# Review of substitutions in a minibinder against Yersinia pestis FabZ

This site on 3-hydroxyacyl-[acyl-carrier-protein] dehydratase FabZ from Yersinia pestis posed a problem of mixed chemistry. Aromatic and aliphatic side chains lay among charged groups across helices, strands and loops, and a 92-residue helical minibinder had to accommodate both. All structures and binding outcomes here were computed predictions, and none was measured.

Target sequence: MTTDTHTLHIEEILDLLPHRFPFLLVDRVLDFEEGKFLRAVKNVSFNEPFFQGHFPGKPIFPGVLILEAMAQATGILAFKSRGKLEPGELYYFAGIDEARFKRPVVPGDQMIMEVEFVKERRGLTRFTGVAKVDGEIVCTATMMCARSKPAAPAESVVVKPDVVKPDVVKPDVVNPVVKES

Starting binder: SEAAMKIAFYLRYLRIVDMLFGALEKHLEKAVADGEGGAKDDLKEFRKLRKLFKEEYALVKSTDPGDLPEIEQHFRRAAAYQEQGAQLAFRH

The two are predicted to dock like this:
């Protein structure tokens, strides 16, 4: 076993993605090829915050978070293929097309995600994603993600509750006033 | 704060749910167009669940952040509607 230059560990992922606890859902990149595909892992534990009581007595990793994890994987692939986000630039989860959930994901599972470029036009990119546990498919999806500079002015400090930006993580680490608790 | 972090998580989660409802509705509409048995009734029930979800999501967005237990109830109901809707959609 040798060091693989196609593997990305958590520090490298933190350099590429602005997501932090509890929103970062990619633990390691196992392999990738620029412009083609990326394979990553999310280890699912019982200690996942905020959704342990999602369904009392039934600790299932929600399918919604499988989709989010795959969208984050597409971001890593995009940034390795075309460079990191520039200041003021956003990468966001813009849409879902064809999603299937085949099997529940539970604490103890190691979820392997593989995402592939399908096509891109002017910052809008279609990916396919497949998530597997123990070699069996748990989720498939086609996802749309966007990379663009926002035309919007600097955001107001007073953000209305319903102005949750589209499923976008801002470049340069989303800098809401994040207070460590 | 811990409360602020939880509310941010709920809002991000529910935005993805909203997109998923859209994708699943298209899936059911295709099943109806393909003539699959029960798909029309399932689509009708799915749309009711989607409307209920949107009502709870709006309440998560508009409830005072100081009322975390109420926000969490709206979140739990919204998430439950998504689970029920997914069960209907994946019959097809």

Each mutant was made from, and compared with, the template, meaning the best design up to that point. Target residues are labelled as such, and all others belong to the binder.

1. Phenylalanine in place of Glu83 probably weakened predicted binding, and the template was kept. Glu83, in helix 3, had rested against target Phe55. The new ring met target Pro176 instead as the binder shifted, so the substitution produced no aromatic pairing with that loop.

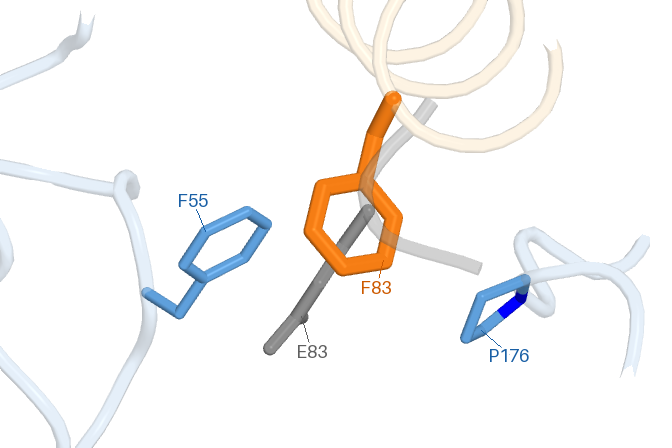
Phenylalanine (orange) in place of Glu83 (gray), with target Phe55 and Pro176 (blue). Dashes in these pictures mark polar contacts in a single prediction; the text counts only contacts that most of the models share.

2. Lysine in place of Ile16 made predicted affinity far lower and was dropped. From helix 1, the isoleucine had contacted target Val64, Glu68 and Phe93, whereas the mutant could not be placed reliably. Despite the nearby acid, burying a charge among otherwise nonpolar neighbours was probably too costly.

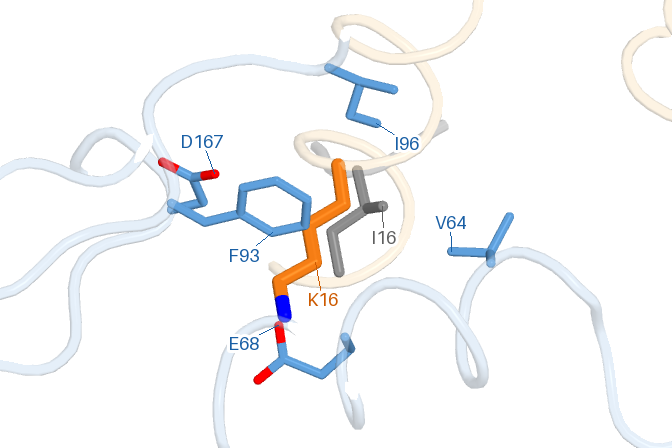
Lysine in place of Ile16, overlaid on the template pose, with target Val64, Glu68 and Phe93.

3. With prolines in place of Arg15 and Ser62, predicted binding was far weaker, and neither was kept. Arg15 had only grazed target Phe93 and residues 164 to 167, while Ser62 had no consistent partner. The mutant had no dependable binding arrangement. Both positions were helical, and proline cannot donate a backbone hydrogen bond, so either substitution could have disturbed the fold.

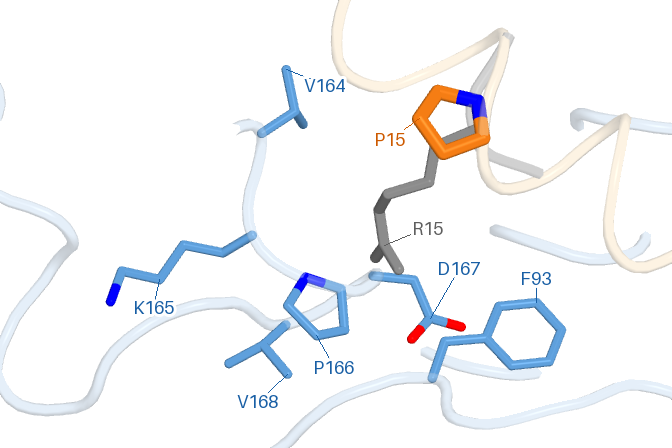
Proline in place of Arg15, overlaid on the template pose, with target Phe93 and Val164 to Val168.

4. Aspartate in place of Leu20 sharply lowered predicted affinity, leaving the template unchanged. The leucine had reached from helix 1 to target Leu67 and Phe101, and the mutant's placement was uncertain. A short carboxylate probably lost that hydrophobic fit while gaining nothing to offset its removal from water.

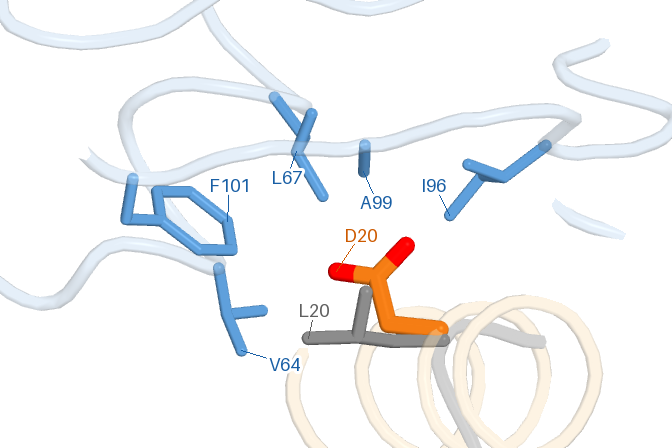
Aspartate in place of Leu20, overlaid on the template pose, with target Leu67, Ile96 and Phe101.

5. Tyrosine in place of Phe9 gave far weaker predicted binding and was discarded. The phenylalanine, in helix 1, had nestled among target Phe23, Phe50, Phe51 and Leu65. In a shifted pose, tyrosine retained only target Phe23 and Phe50. This nonpolar cluster apparently had little room or polar support for an added hydroxyl.

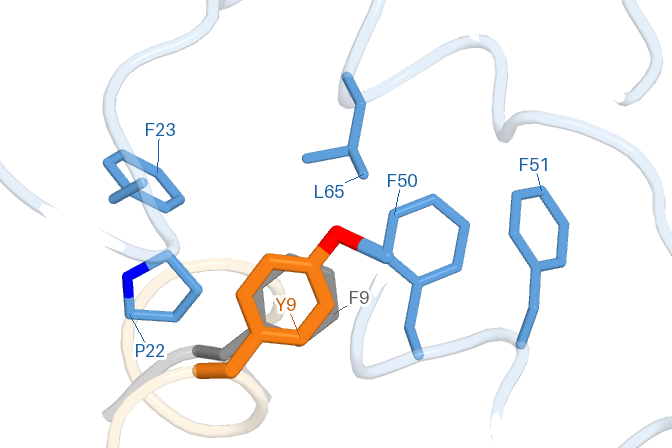
Tyrosine in place of Phe9, with target Phe23, Phe50, Phe51 and Leu65.

6. Glutamate in place of Phe90 raised predicted affinity, and this mutant became the template. The ring in helix 3 had lain against target Ala99, Arg100 and Phe101, but the glutamate only brushed the last of these. The binder also moved, perhaps into a better overall seating, although the local contacts did not explain the gain.

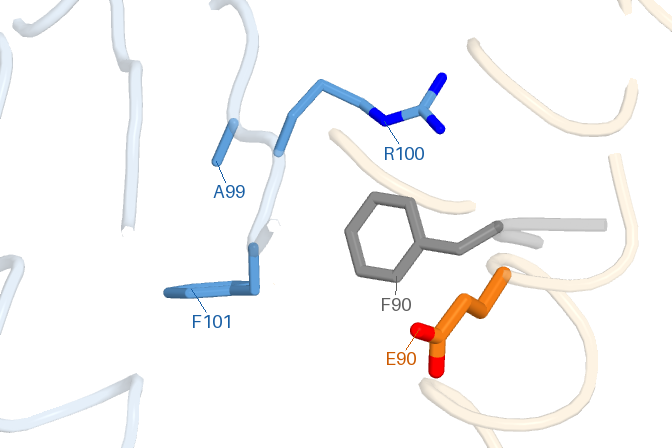
Glutamate in place of Phe90, with target Ala99, Arg100 and Phe101.

7. With leucine in place of Arg15, predicted binding was weaker, so arginine stayed. In the current template it donated a hydrogen bond to the backbone of target Phe93. Leucine could not do so and found no lasting contact, which plausibly accounted for the decline. The binder also shifted, separating Met5 from target Phe21.

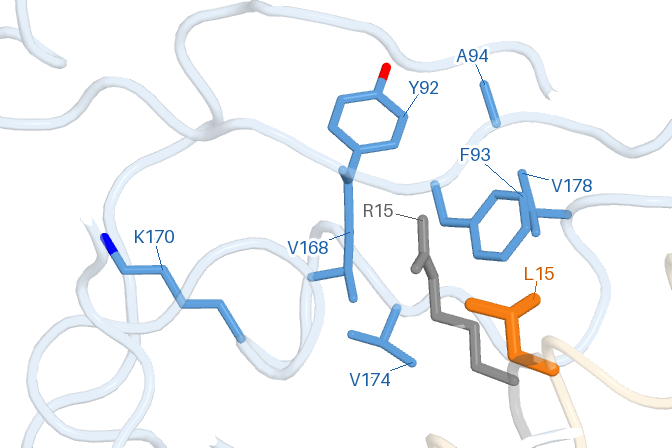
Leucine in place of Arg15, with target Tyr92, Phe93 and Ala94.

8. Glycine in place of Ser1 and isoleucine in place of Met5 left predicted affinity about the same and were not adopted. Neither residue at position 1 engaged the target consistently. Met5, in helix 1, had spanned target Phe21, Pro22 and Phe23, while isoleucine reached only the proline in an adjusted pose. Methionine's longer reach therefore seemed dispensable in this mutant.

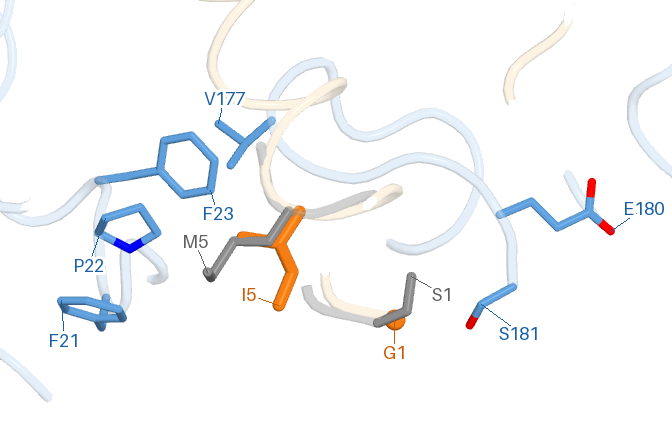
Isoleucine in place of Met5 and glycine in place of Ser1, with target Phe21, Pro22 and Phe23.

9. Valine in place of Ile16, together with isoleucine in place of Glu90, made predicted binding far weaker, and both were dropped. Ile16 had fitted against target Val64, Leu67, Glu68 and Phe93, while Glu90 scarcely reached target Phe101. No reliable complex emerged. Valine may have underfilled its space, but its effect could not be separated from the change at position 90.

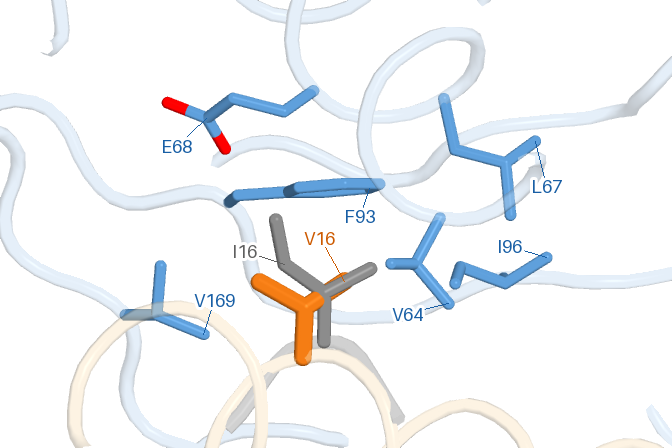
Valine in place of Ile16, with target Val64, Leu67, Glu68 and Phe93.

10. Phenylalanine in place of Ile16 gave far lower predicted affinity and was not kept. The binder took a different pose, with the ring against target Phe50 and Leu65 instead of the isoleucine's partners. Taken with the lysine and valine mutants, this suggested that position 16 depended on shape as well as hydrophobicity.

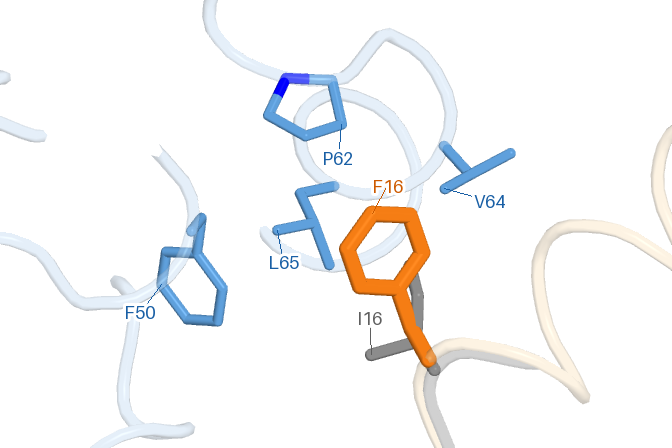
Phenylalanine in place of Ile16, with the template overlaid on the new pose near target Phe50, Pro62, Val64 and Leu65.

11. Glutamate in place of Leu20 and serine in place of Glu83 greatly weakened predicted binding, so the template stood. Leu20 had contacted target Leu67, Ile96 and Phe101, and Glu83 had met target Phe55. The mutant lacked a well-defined placement. An acid in the hydrophobic patch was the likely cause, as in mutant 4, though serine may have contributed.

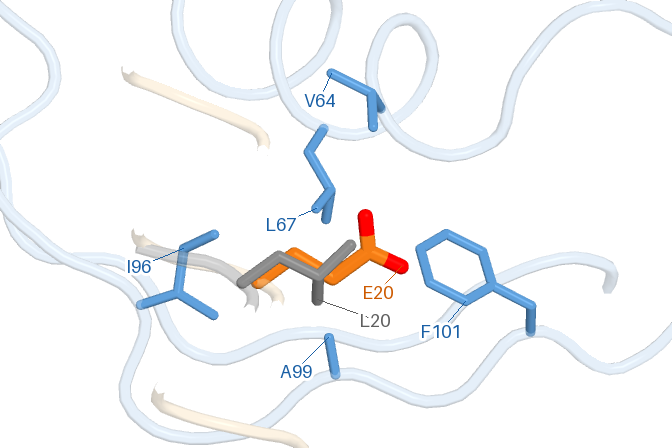
Glutamate in place of Leu20, overlaid on the template pose, with target Leu67, Ile96 and Phe101.

12. With glutamine in place of Ala86, predicted binding was stronger, and the substitution entered the template. The alanine in helix 3 had made no persistent contact, whereas the longer glutamine reached target Phe101. His27 and Glu90 also came against target Arg100, with Glu90 forming a salt bridge. The benefit probably combined direct packing with better engagement along this target strand.

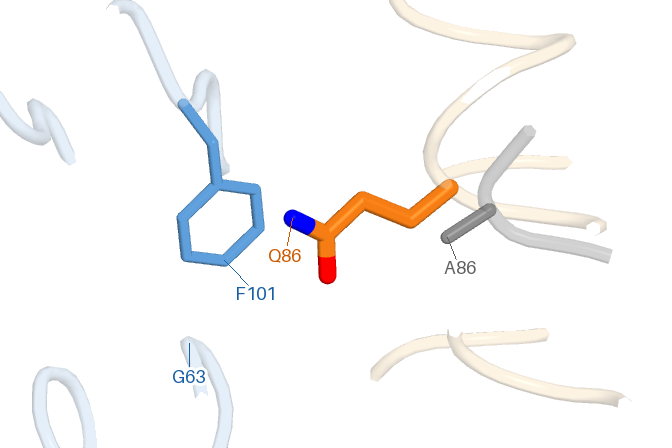
Glutamine in place of Ala86, with target Gly63 and Phe101.

13. Phenylalanine in place of Ala23 lowered predicted affinity and was set aside. The alanine, in helix 1, had touched target Ile96, and the ring extended this to target Asp97, Glu98 and Ala99. As the binder shifted, however, Leu20 exchanged target Leu67 for target Ile96, and His27 and Glu90 lost their packing against target Arg100. The added bulk seemed to displace more useful contacts than it supplied.

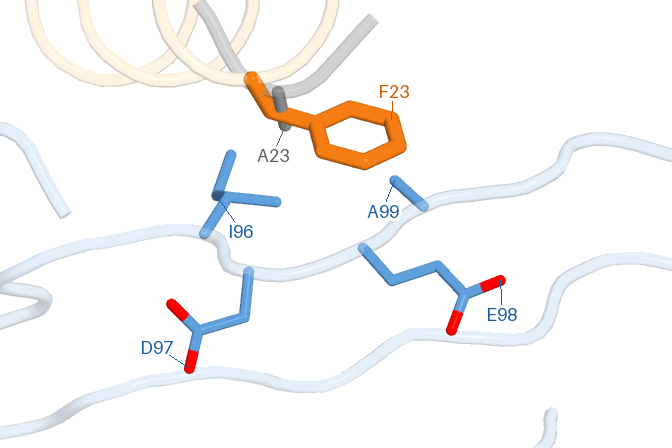
Phenylalanine in place of Ala23, with target Ile96, Asp97, Glu98 and Ala99.

14. Alanine in place of Val17 and tyrosine in place of Glu83 gave higher predicted affinity, and both were carried forward. In helix 1, valine's packing against target Val64 dwindled to a light touch from alanine. Tyrosine kept the contact with target Phe55 and added target Ile60 as the pose shifted. The smaller residue may have let the ring settle against this loop, which phenylalanine had not done in mutant 1, but neither substitution was tested alone.

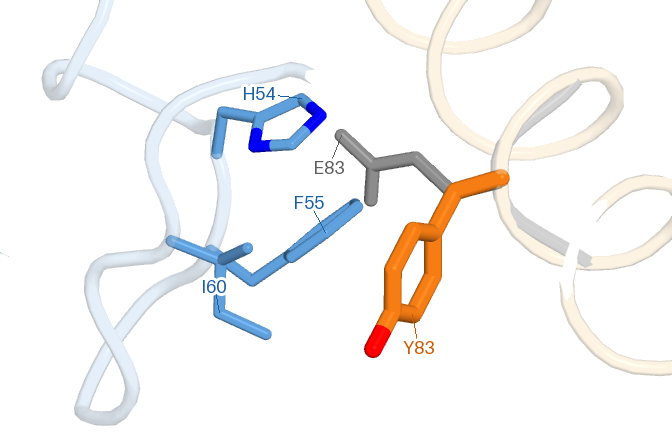
Tyrosine in place of Glu83, with the previous template overlaid on the new pose near target His54, Phe55 and Ile60.

15. Valine in place of Arg12 left predicted binding essentially unchanged, and arginine was retained. Both side chains leaned from helix 1 against target Phe23, and valine also met target Val169 in a shifted pose. A positive charge appeared unnecessary here.

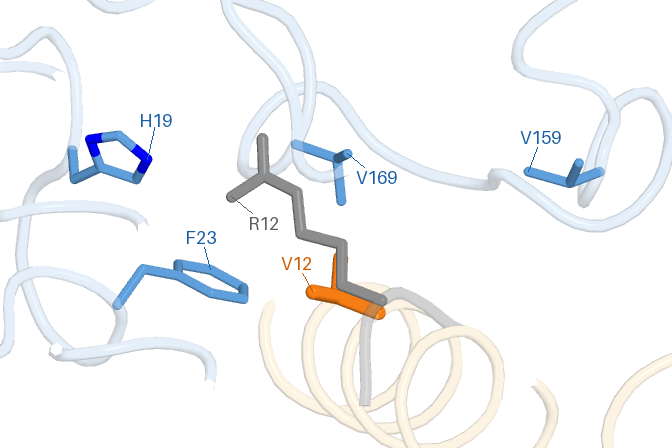
Valine in place of Arg12, with target His19, Phe23, Val159 and Val169.

16. With histidine in place of Arg12 and arginine in place of Glu72, predicted affinity was similar, and the template was kept. Histidine preserved the contact with target Phe23 and added packing and a hydrogen bond to target Glu68. Position 72, in helix 3, had no regular target partner before or after. Elsewhere, Arg76 gained target Gly53 while Phe9 lost target Phe50, so gains and losses may have cancelled.

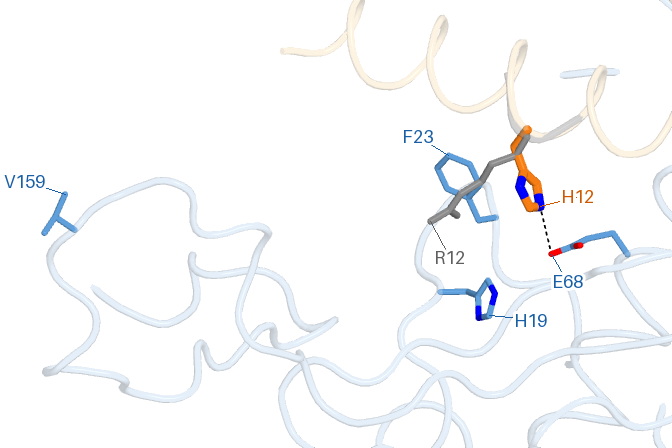
Histidine in place of Arg12, with target His19, Phe23, Glu68 and Val159.

The best design overall was mutant 14, with a confidently modelled interface and far stronger predicted binding than the start. It carried alanine in place of Val17, tyrosine in place of Glu83, glutamine in place of Ala86 and glutamate in place of Phe90.

Final binder: SEAAMKIAFYLRYLRIADMLFGALEKHLEKAVADGEGGAKDDLKEFRKLRKLFKEEYALVKSTDPGDLPEIEQHFRRAAAYQYQGQQLAERH

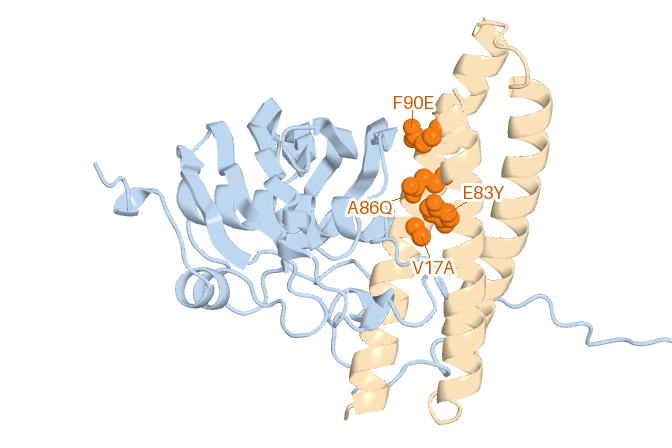
The final complex, with the target in pale blue, the binder in pale orange and the side chains that differ from the start as orange spheres.

The predictions favored a closely fitted nonpolar face on helix 1. Phe9 lay against target Phe23, Phe50 and Leu65, Ile16 against target Val64, Glu68 and Phe93, and Leu20 against target Leu67 and Phe101. Beside them, small Ala23 was preferred at target Ile96, as was Arg15 with its hydrogen bond to the backbone of target Phe93. Tyr13 and Met19 also lined the interface but were never varied, while positions 5 and 12 tolerated the alternatives tried.

On helix 3, the predictions favored Gln86 reaching target Phe101 and Glu90 in a position to pair with target Arg100. Tyr83 against target Phe55 and Ile60 was favored in combination with Ala17. The changes to avoid, on this computed evidence, were a hydroxyl on the ring at position 9, lysine or phenylalanine at 16, an acid at 20, a bulky ring at 23 and leucine at 15. The paired prolines at 15 and 62 also fared poorly, as did valine at 16 combined with isoleucine at 90.